The target is an FKBP-type peptidyl-prolyl cis-trans isomerase from Microbacterium, possibly just one domain of it: MIGVTPTAAWGEEQEPVDGMPTVEIGEDGEPSITVPEGDAPTDVQLEVLKQGDGAIVEAGDNVLVQYTGVAWSDGSVFDSSWERGAPASFSTSGVVDGFRQALEGQAVGSQVVVVIPPEFGYGASEGHELQDETLVFVVDILATQHLAA

The starting design is a 73-residue minibinder: SLPPEARRLLDELREAERRGDRERMRAVARRLAEKYSSREQIKILAEYIQNVSEEIFKIYVEAMREVLKRYRQ

Predicted complex (target, then binder):
Amino acid sequence: MIGVTPTAAWGEEQEPVDGMPTVEIGEDGEPSITVPEGDAPTDVQLEVLKQGDGAIVEAGDNVLVQYTGVAWSDGSVFDSSWERGAPASFSTSGVVDGFRQALEGQAVGSQVVVVIPPEFGYGASEGHELQDETLVFVVDILATQHLAA
Amino acid sequence: SLPPEARRLLDELREAERRGDRERMRAVARRLAEKYSSREQIKILAEYIQNVSEEIFKIYVEAMREVLKRYRQ
Repeated sequence: MIGVTPTAAWGEEQEPVDGMPTVEIGEDGEPSITVPEGDAPTDVQLEVLKQGDGAIVEAGDNVLVQYTGVAWSDGSVFDSSWERGAPASFSTSGVVDGFRQALEGQAVGSQVVVVIPPEFGYGASEGHELQDETLVFVVDILATQHLAA
Repeated sequence: SLPPEARRLLDELREAERRGDRERMRAVARRLAEKYSSREQIKILAEYIQNVSEEIFKIYVEAMREVLKRYRQ
């Protein structure tokens, strides 16, 4: 069709970091995420899986991404742009703090994995189904746009 | 540098925005998305999309979603 490759990050692969969730890329570009055994970390943990060569995401940017989110507790997928069939866009100021940290400072073209403890996720969101959950996201950063302040 | 066709389409997008022609913006954005949605193609466009207006960026993202979902059928 239009292209034979998925709408996905193009950065150079980096060496995996022990202790982080592992990621295998499916045929359509969708990552399969495996959460390690043991307790979730208590701070945000970020690993660059593919290093992009594009513009740096700045605070407040509108960012075009592909992403998959899984729960640390059982590895289940709770959100995926891949399953909805197309990338999504977010302002870095309109997402939970850990997701913001995963985006700001990253080069477009990068793929990152981030582990987000509840304090930096939905922990302050009373009644949220993910309130007590440590979140794991794999994010492909496809474009960024600086918004007027 | 940006391929001539992509440059022409981005220029047309900017012109349509100046006129307030949202339908034209969507039509041109769809043409961009049809050509620039694969890994290699979005890489080409990413540097330039950062310099468009917020409205053009949003309309392009909407067009990309429309085009990509069509290929699931």

The site has two main parts. The binder's third helix and the loop before it lie against the target's N-terminal stretch, around T5 to W10. Its fourth helix crosses target strand residues N62, L64 and S89 and reaches the G85–P87 loop. Between these helices, a binder loop hydrogen-bonds to target Q145.

All structures and binding changes here are computed predictions, with nothing measured. Each mutant is compared with the parent, meaning the best design up to that point.

## Mutant 1: K69R

K69R is predicted to leave binding about the same. The lysine, in helix 4, only grazes target R84 and G85. Arginine rests against G85 and hydrogen-bonds to the R84 backbone, but it also brings its positive charge near that of R84. These effects may cancel, and the substitution is not kept.

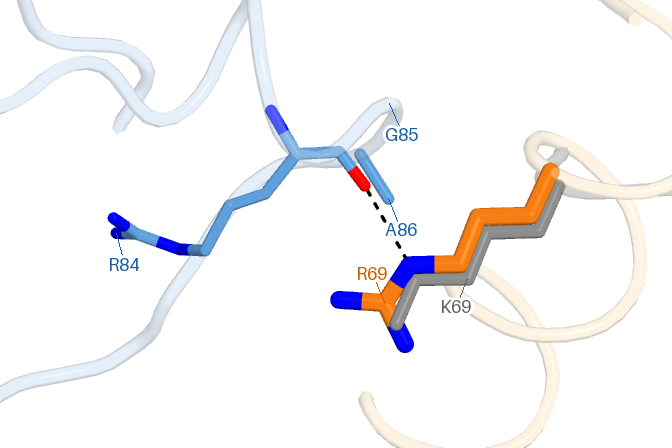
K69R beside target R84, G85 and A86, with the old side chain gray, the new one orange and target residues blue. In every panel, a dashed line is a polar contact in that particular model; the text goes by what most predictions agree on, which may be fewer bonds.

## Mutant 2: A46S/F57H

This pair is predicted to weaken binding sharply. In the parent, A46 in helix 3 touches target W10, and F57 in helix 4 lies against target N62 and Q145. Both substitutions make a packing residue more polar, which could be costly. The mutant has no reliable docked structure, however, and the two effects can't be separated.

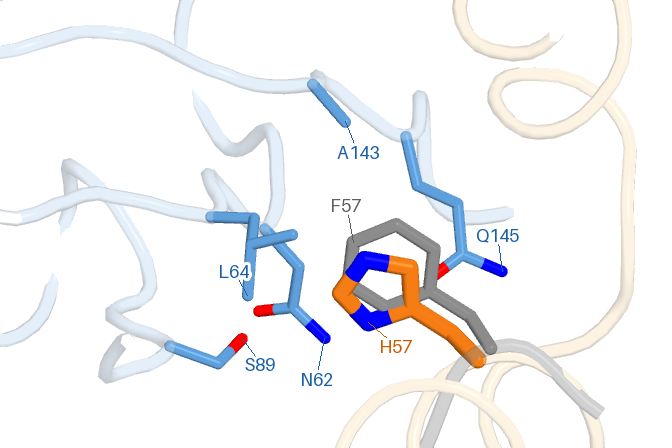
F57H near target N62, L64, S89 and Q145.

## Mutant 3: R39S/M64I

A large loss of binding is predicted for R39S/M64I. Binder R39 normally lies along target T5, A9 and W10 and hydrogen-bonds into that stretch, while binder M64 covers target L64 and P87. Serine lacks arginine's reach, and branched isoleucine is less adaptable than methionine. Either could matter, since the mutant can't be placed with confidence.

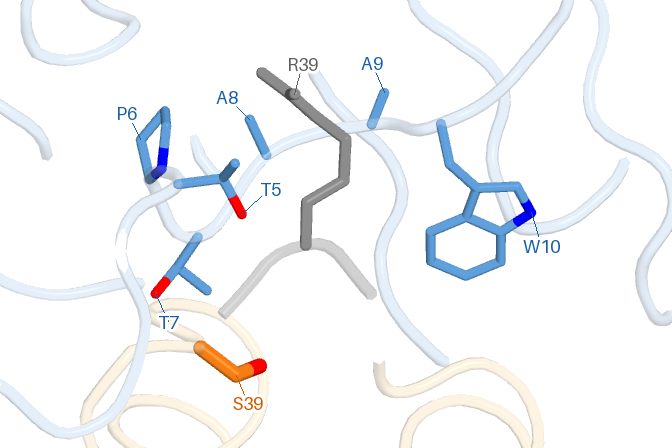
R39S overlaid on the parent's pose, alongside target T5 through W10.

## Mutant 4: F57Y

F57Y is predicted to strengthen binding. The ring keeps its packing against target N62 and Q145, now touches S89, and hydrogen-bonds to both S89 and the backbone of target L64. Tyrosine probably suits this spot because it preserves the aromatic surface while offering a hydroxyl to nearby polar groups. This mutant becomes the parent.

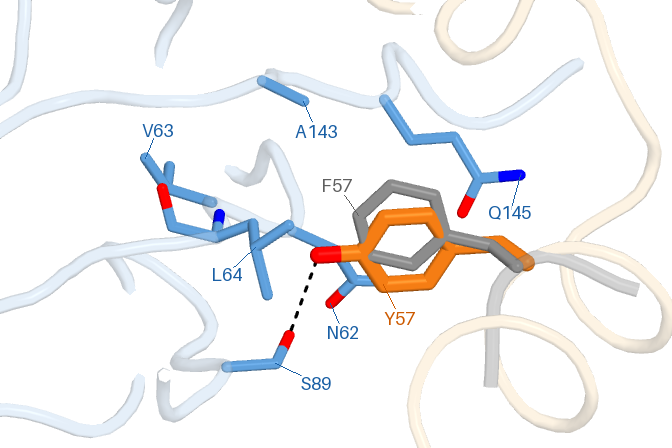
F57Y among target N62, L64, S89 and Q145.

## Mutant 5: L10F

Predicted binding is essentially unchanged by L10F. The position is in binder helix 1, and neither side chain makes steady contact with the target. The larger ring seems tolerated but adds nothing, so leucine stays.

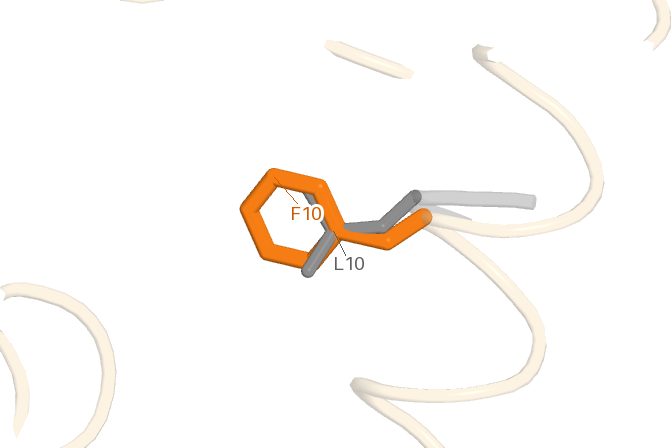
L10F, with no target residue close enough to show.

## Mutant 6: Y57F/V67A

Together, Y57F and V67A are predicted to weaken binding greatly. Phenylalanine still packs against the target but gives up the hydrogen bonds to S89 and the L64 backbone. Position 67 has no steady target contact as valine or alanine, yet nearby binder R65, L68 and K69 lose contacts with target A86 and P87. Removing the hydroxyl likely hurts, given mutant 4. The smaller alanine may also alter how helix 4 sits, though it isn't tested alone.

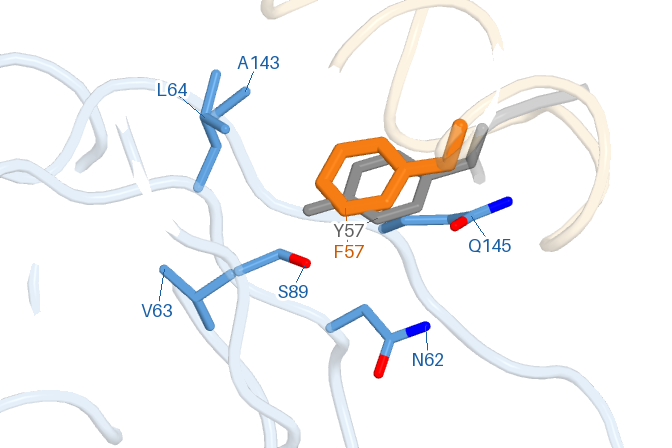
Y57F near target N62, L64, S89 and Q145.

## Mutant 7: K43W/S53W

K43W/S53W is predicted to weaken binding severely. In the parent, K43 rests on target W10, and the backbone of loop residue S53 hydrogen-bonds to target Q145. Tryptophan could crowd either site, but no dependable complex emerges to show which.

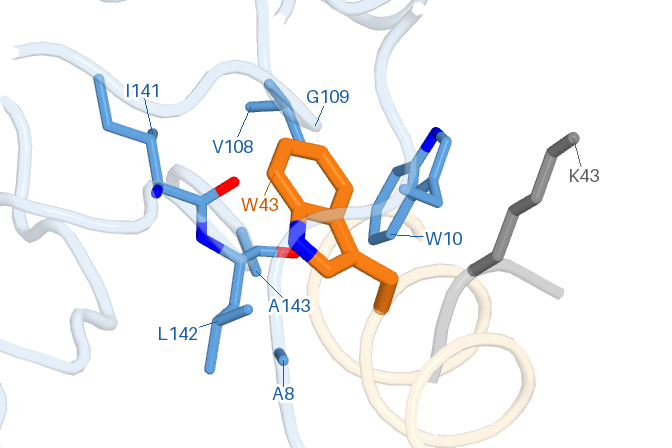
K43W laid onto the parent's pose, near target A8, W10, V108 and L142.

## Mutant 8: S37D

S37D is predicted to weaken binding. The serine, in the loop before helix 3, makes a backbone hydrogen bond with target T7, whereas aspartate bonds to T5. Binder I42 gains contact with T7, and binder E54 gains a hydrogen bond to N62. Meanwhile, binder R39 loses its backbone pairing with P6 and its packing on A9. The net effect may be a poorer fit along the target's N-terminal stretch.

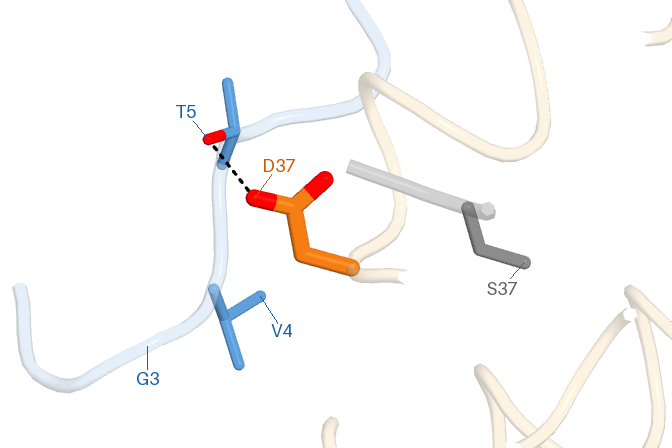
S37D near target G3, V4 and T5, with the parent binder laid onto the new pose.

## Mutant 9: V52I

For V52I, the prediction is much weaker binding. This loop valine hydrogen-bonds to target Q145 through its backbone, as isoleucine could in principle, yet the mutant finds no convincing position on the target. The contacts don't explain why. Perhaps one extra carbon is enough to disturb the loop.

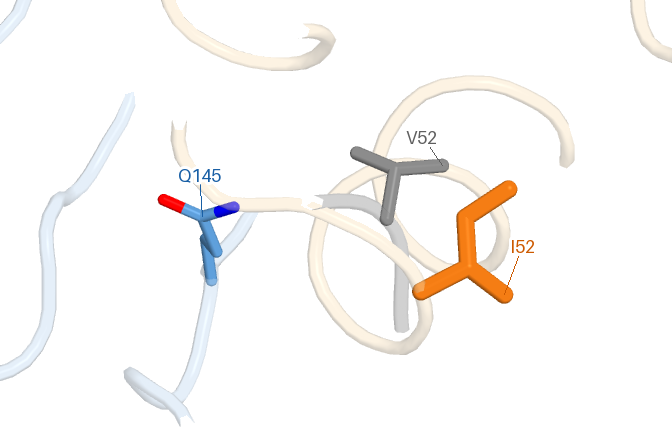
V52I superimposed on the parent's pose beside target Q145.

## Mutant 10: S53Q

S53Q is predicted to weaken binding substantially. The backbone hydrogen bond to target Q145 disappears, and glutamine only brushes that residue. Binder E54 picks up a hydrogen bond to target N62, while binder R39 loses contact with A9. A long side chain may fit this loop poorly.

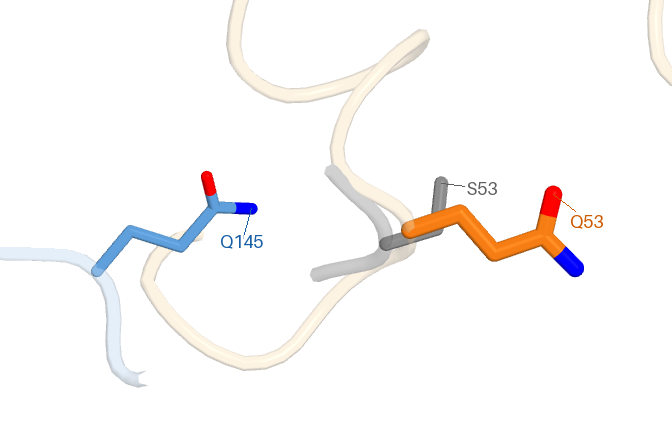
S53Q next to target Q145.

## Mutant 11: E54T/R72A

Binding is predicted to weaken markedly with E54T/R72A. The parent's E54 and R72 sit at opposite ends of helix 4, against target L147 and G85 respectively. Shortening them could loosen either end, but the docking is too uncertain to tell.

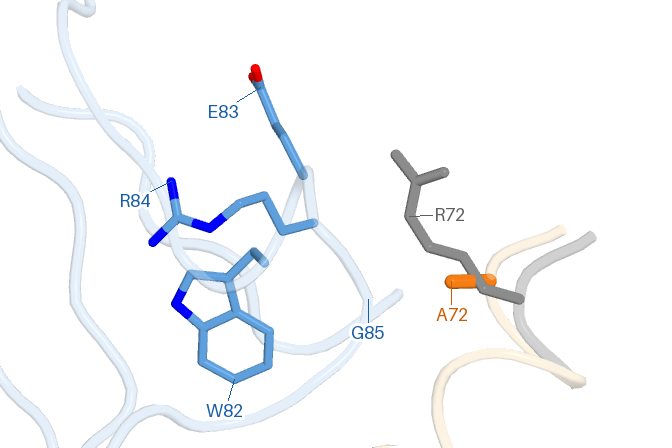
R72A placed on the parent's pose, near target W82 through G85.

## Mutant 12: Q41N

Q41N makes no appreciable difference to predicted binding. This helix 3 position has no lasting target contact with either residue, and the shorter amide retains much the same chemistry. The parent keeps glutamine.

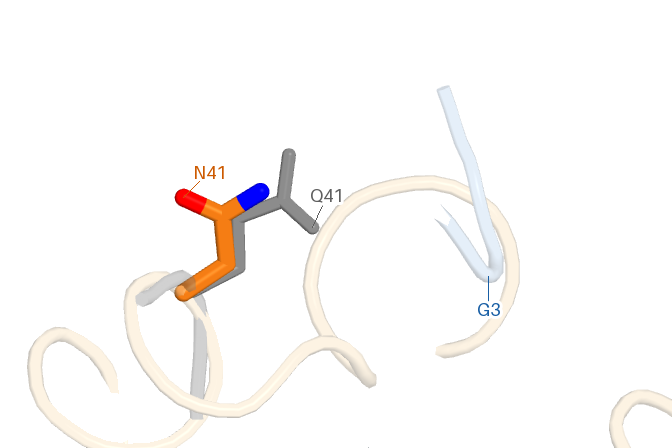
Q41N with nearby target G3.

## Mutant 13: R39Q/V61L

These substitutions are predicted to weaken binding heavily, and no trustworthy complex results. The parent's R39 packs along target P6, A9 and W10, and its V61 meets target L64. Glutamine is shorter and uncharged, while leucine adds bulk. As in mutant 3, arginine may be missed, but a second substitution again clouds the case.

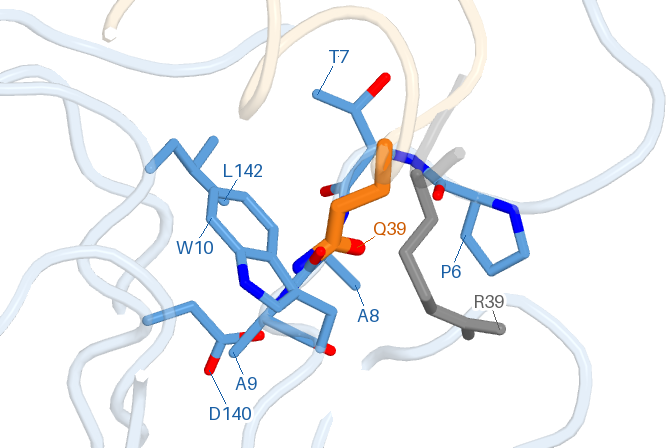
R39Q overlaid on the parent's pose, beside target P6 through W10.

## Mutant 14: S53T/K69R

S53T/K69R is predicted to strengthen binding. Threonine loses serine's backbone hydrogen bond to target Q145 and only skims that residue. Arginine keeps lysine's contact with target A86, adds G85 and hydrogen-bonds to the R84 backbone. Elsewhere, binder Q50 pairs backbone to backbone with target H146, and binder E54 bonds to N62.

S53Q also trades the Q145 bond for the N62 bond, so that exchange can't account for the gain. Compact threonine may instead settle the loop so that Q50 reaches H146. Still, S53T is never tested alone, and K69R was neutral only in an earlier parent, so the credit stays with the pair. Both enter the parent.

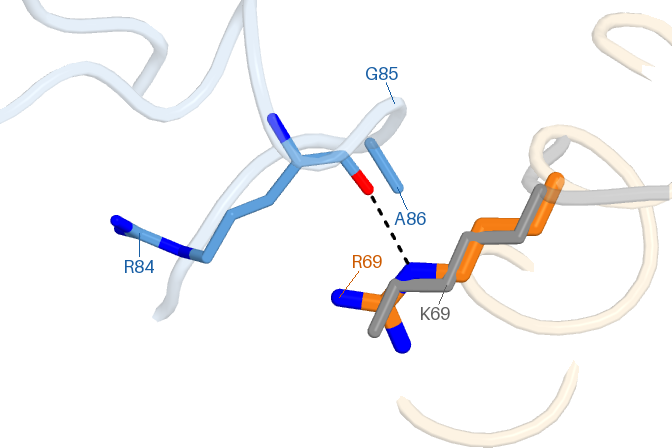
K69R against target R84, G85 and A86.

## Mutant 15: Q41F

Q41F is predicted to weaken binding drastically. The glutamine has no steady target contact, and the mutant can't be docked reliably, so contacts offer no explanation. Since asparagine is tolerated here, the ring's bulk or hydrophobicity may be the problem.

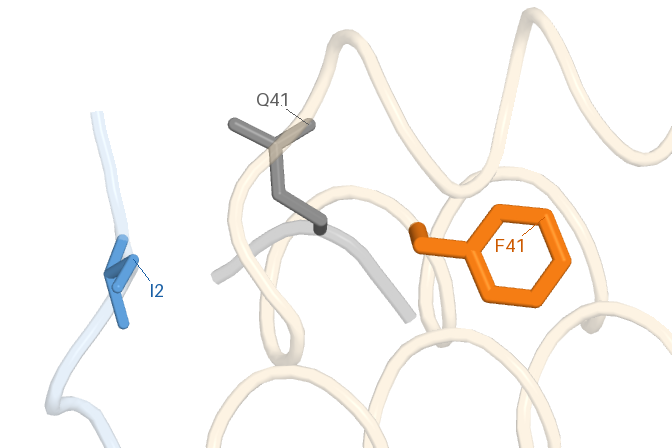
Q41F near target I2.

## Mutant 16: E40Q/K43F

A steep drop in binding is predicted for E40Q/K43F. Glutamine loses glutamate's hydrogen bond to target T5. Phenylalanine still touches target W10 but can't make the salt bridge that lysine forms with target D53. Binder S38 gains a bond to the T5 backbone, while binder S37 and R39 lose their backbone bonds to T7 and P6, and R39 slips off A8. The charged pair probably helps align this region, though the individual contributions are unresolved.

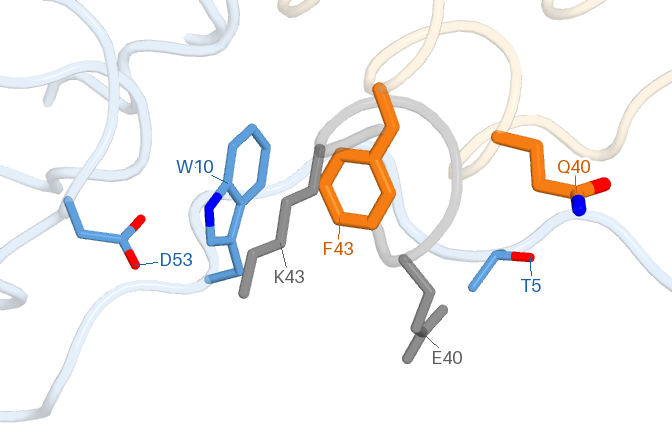
E40Q/K43F with target T5, W10 and D53.

## What the target wants

The best design is mutant 14, which carries S53T/F57Y/K69R and is predicted to bind far more strongly than the start: SLPPEARRLLDELREAERRGDRERMRAVARRLAEKYSSREQIKILAEYIQNVTEEIYKIYVEAMREVLRRYRQ

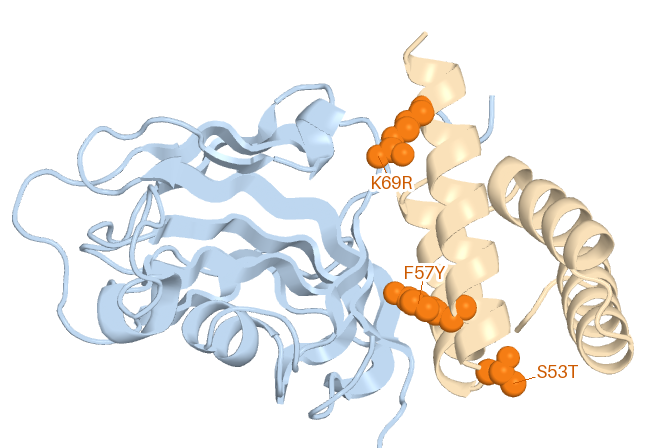
The final complex, with the target pale blue, the binder pale orange and side chains that differ from the start as orange spheres.

The predictions most clearly favor tyrosine at binder position 57, packing on target N62 and Q145 and hydrogen-bonding to S89 and the L64 backbone. Further along helix 4, the modelled interface uses hydrophobic V61, M64 and L68 to cover target L64, A86 and P87. Binder R65, R69 and R72 reach backbone groups between target W82 and P87.

At the target's N-terminal stretch, the predictions favor keeping binder S37, a long R39 beside W10, an acidic E40 for T5 and a basic K43 for D53. The evidence for the last three comes only from double mutants. Near target Q145 and H146, they favor valine at binder position 52 and a small residue at 53, preferably threonine together with R69.

The predictions argue against aspartate at 37, phenylalanine at 41, isoleucine at 52 and glutamine at 53, and less directly against aromatics at 43. Even conservative substitutions, or those at positions without steady target contact, can carry a large predicted cost.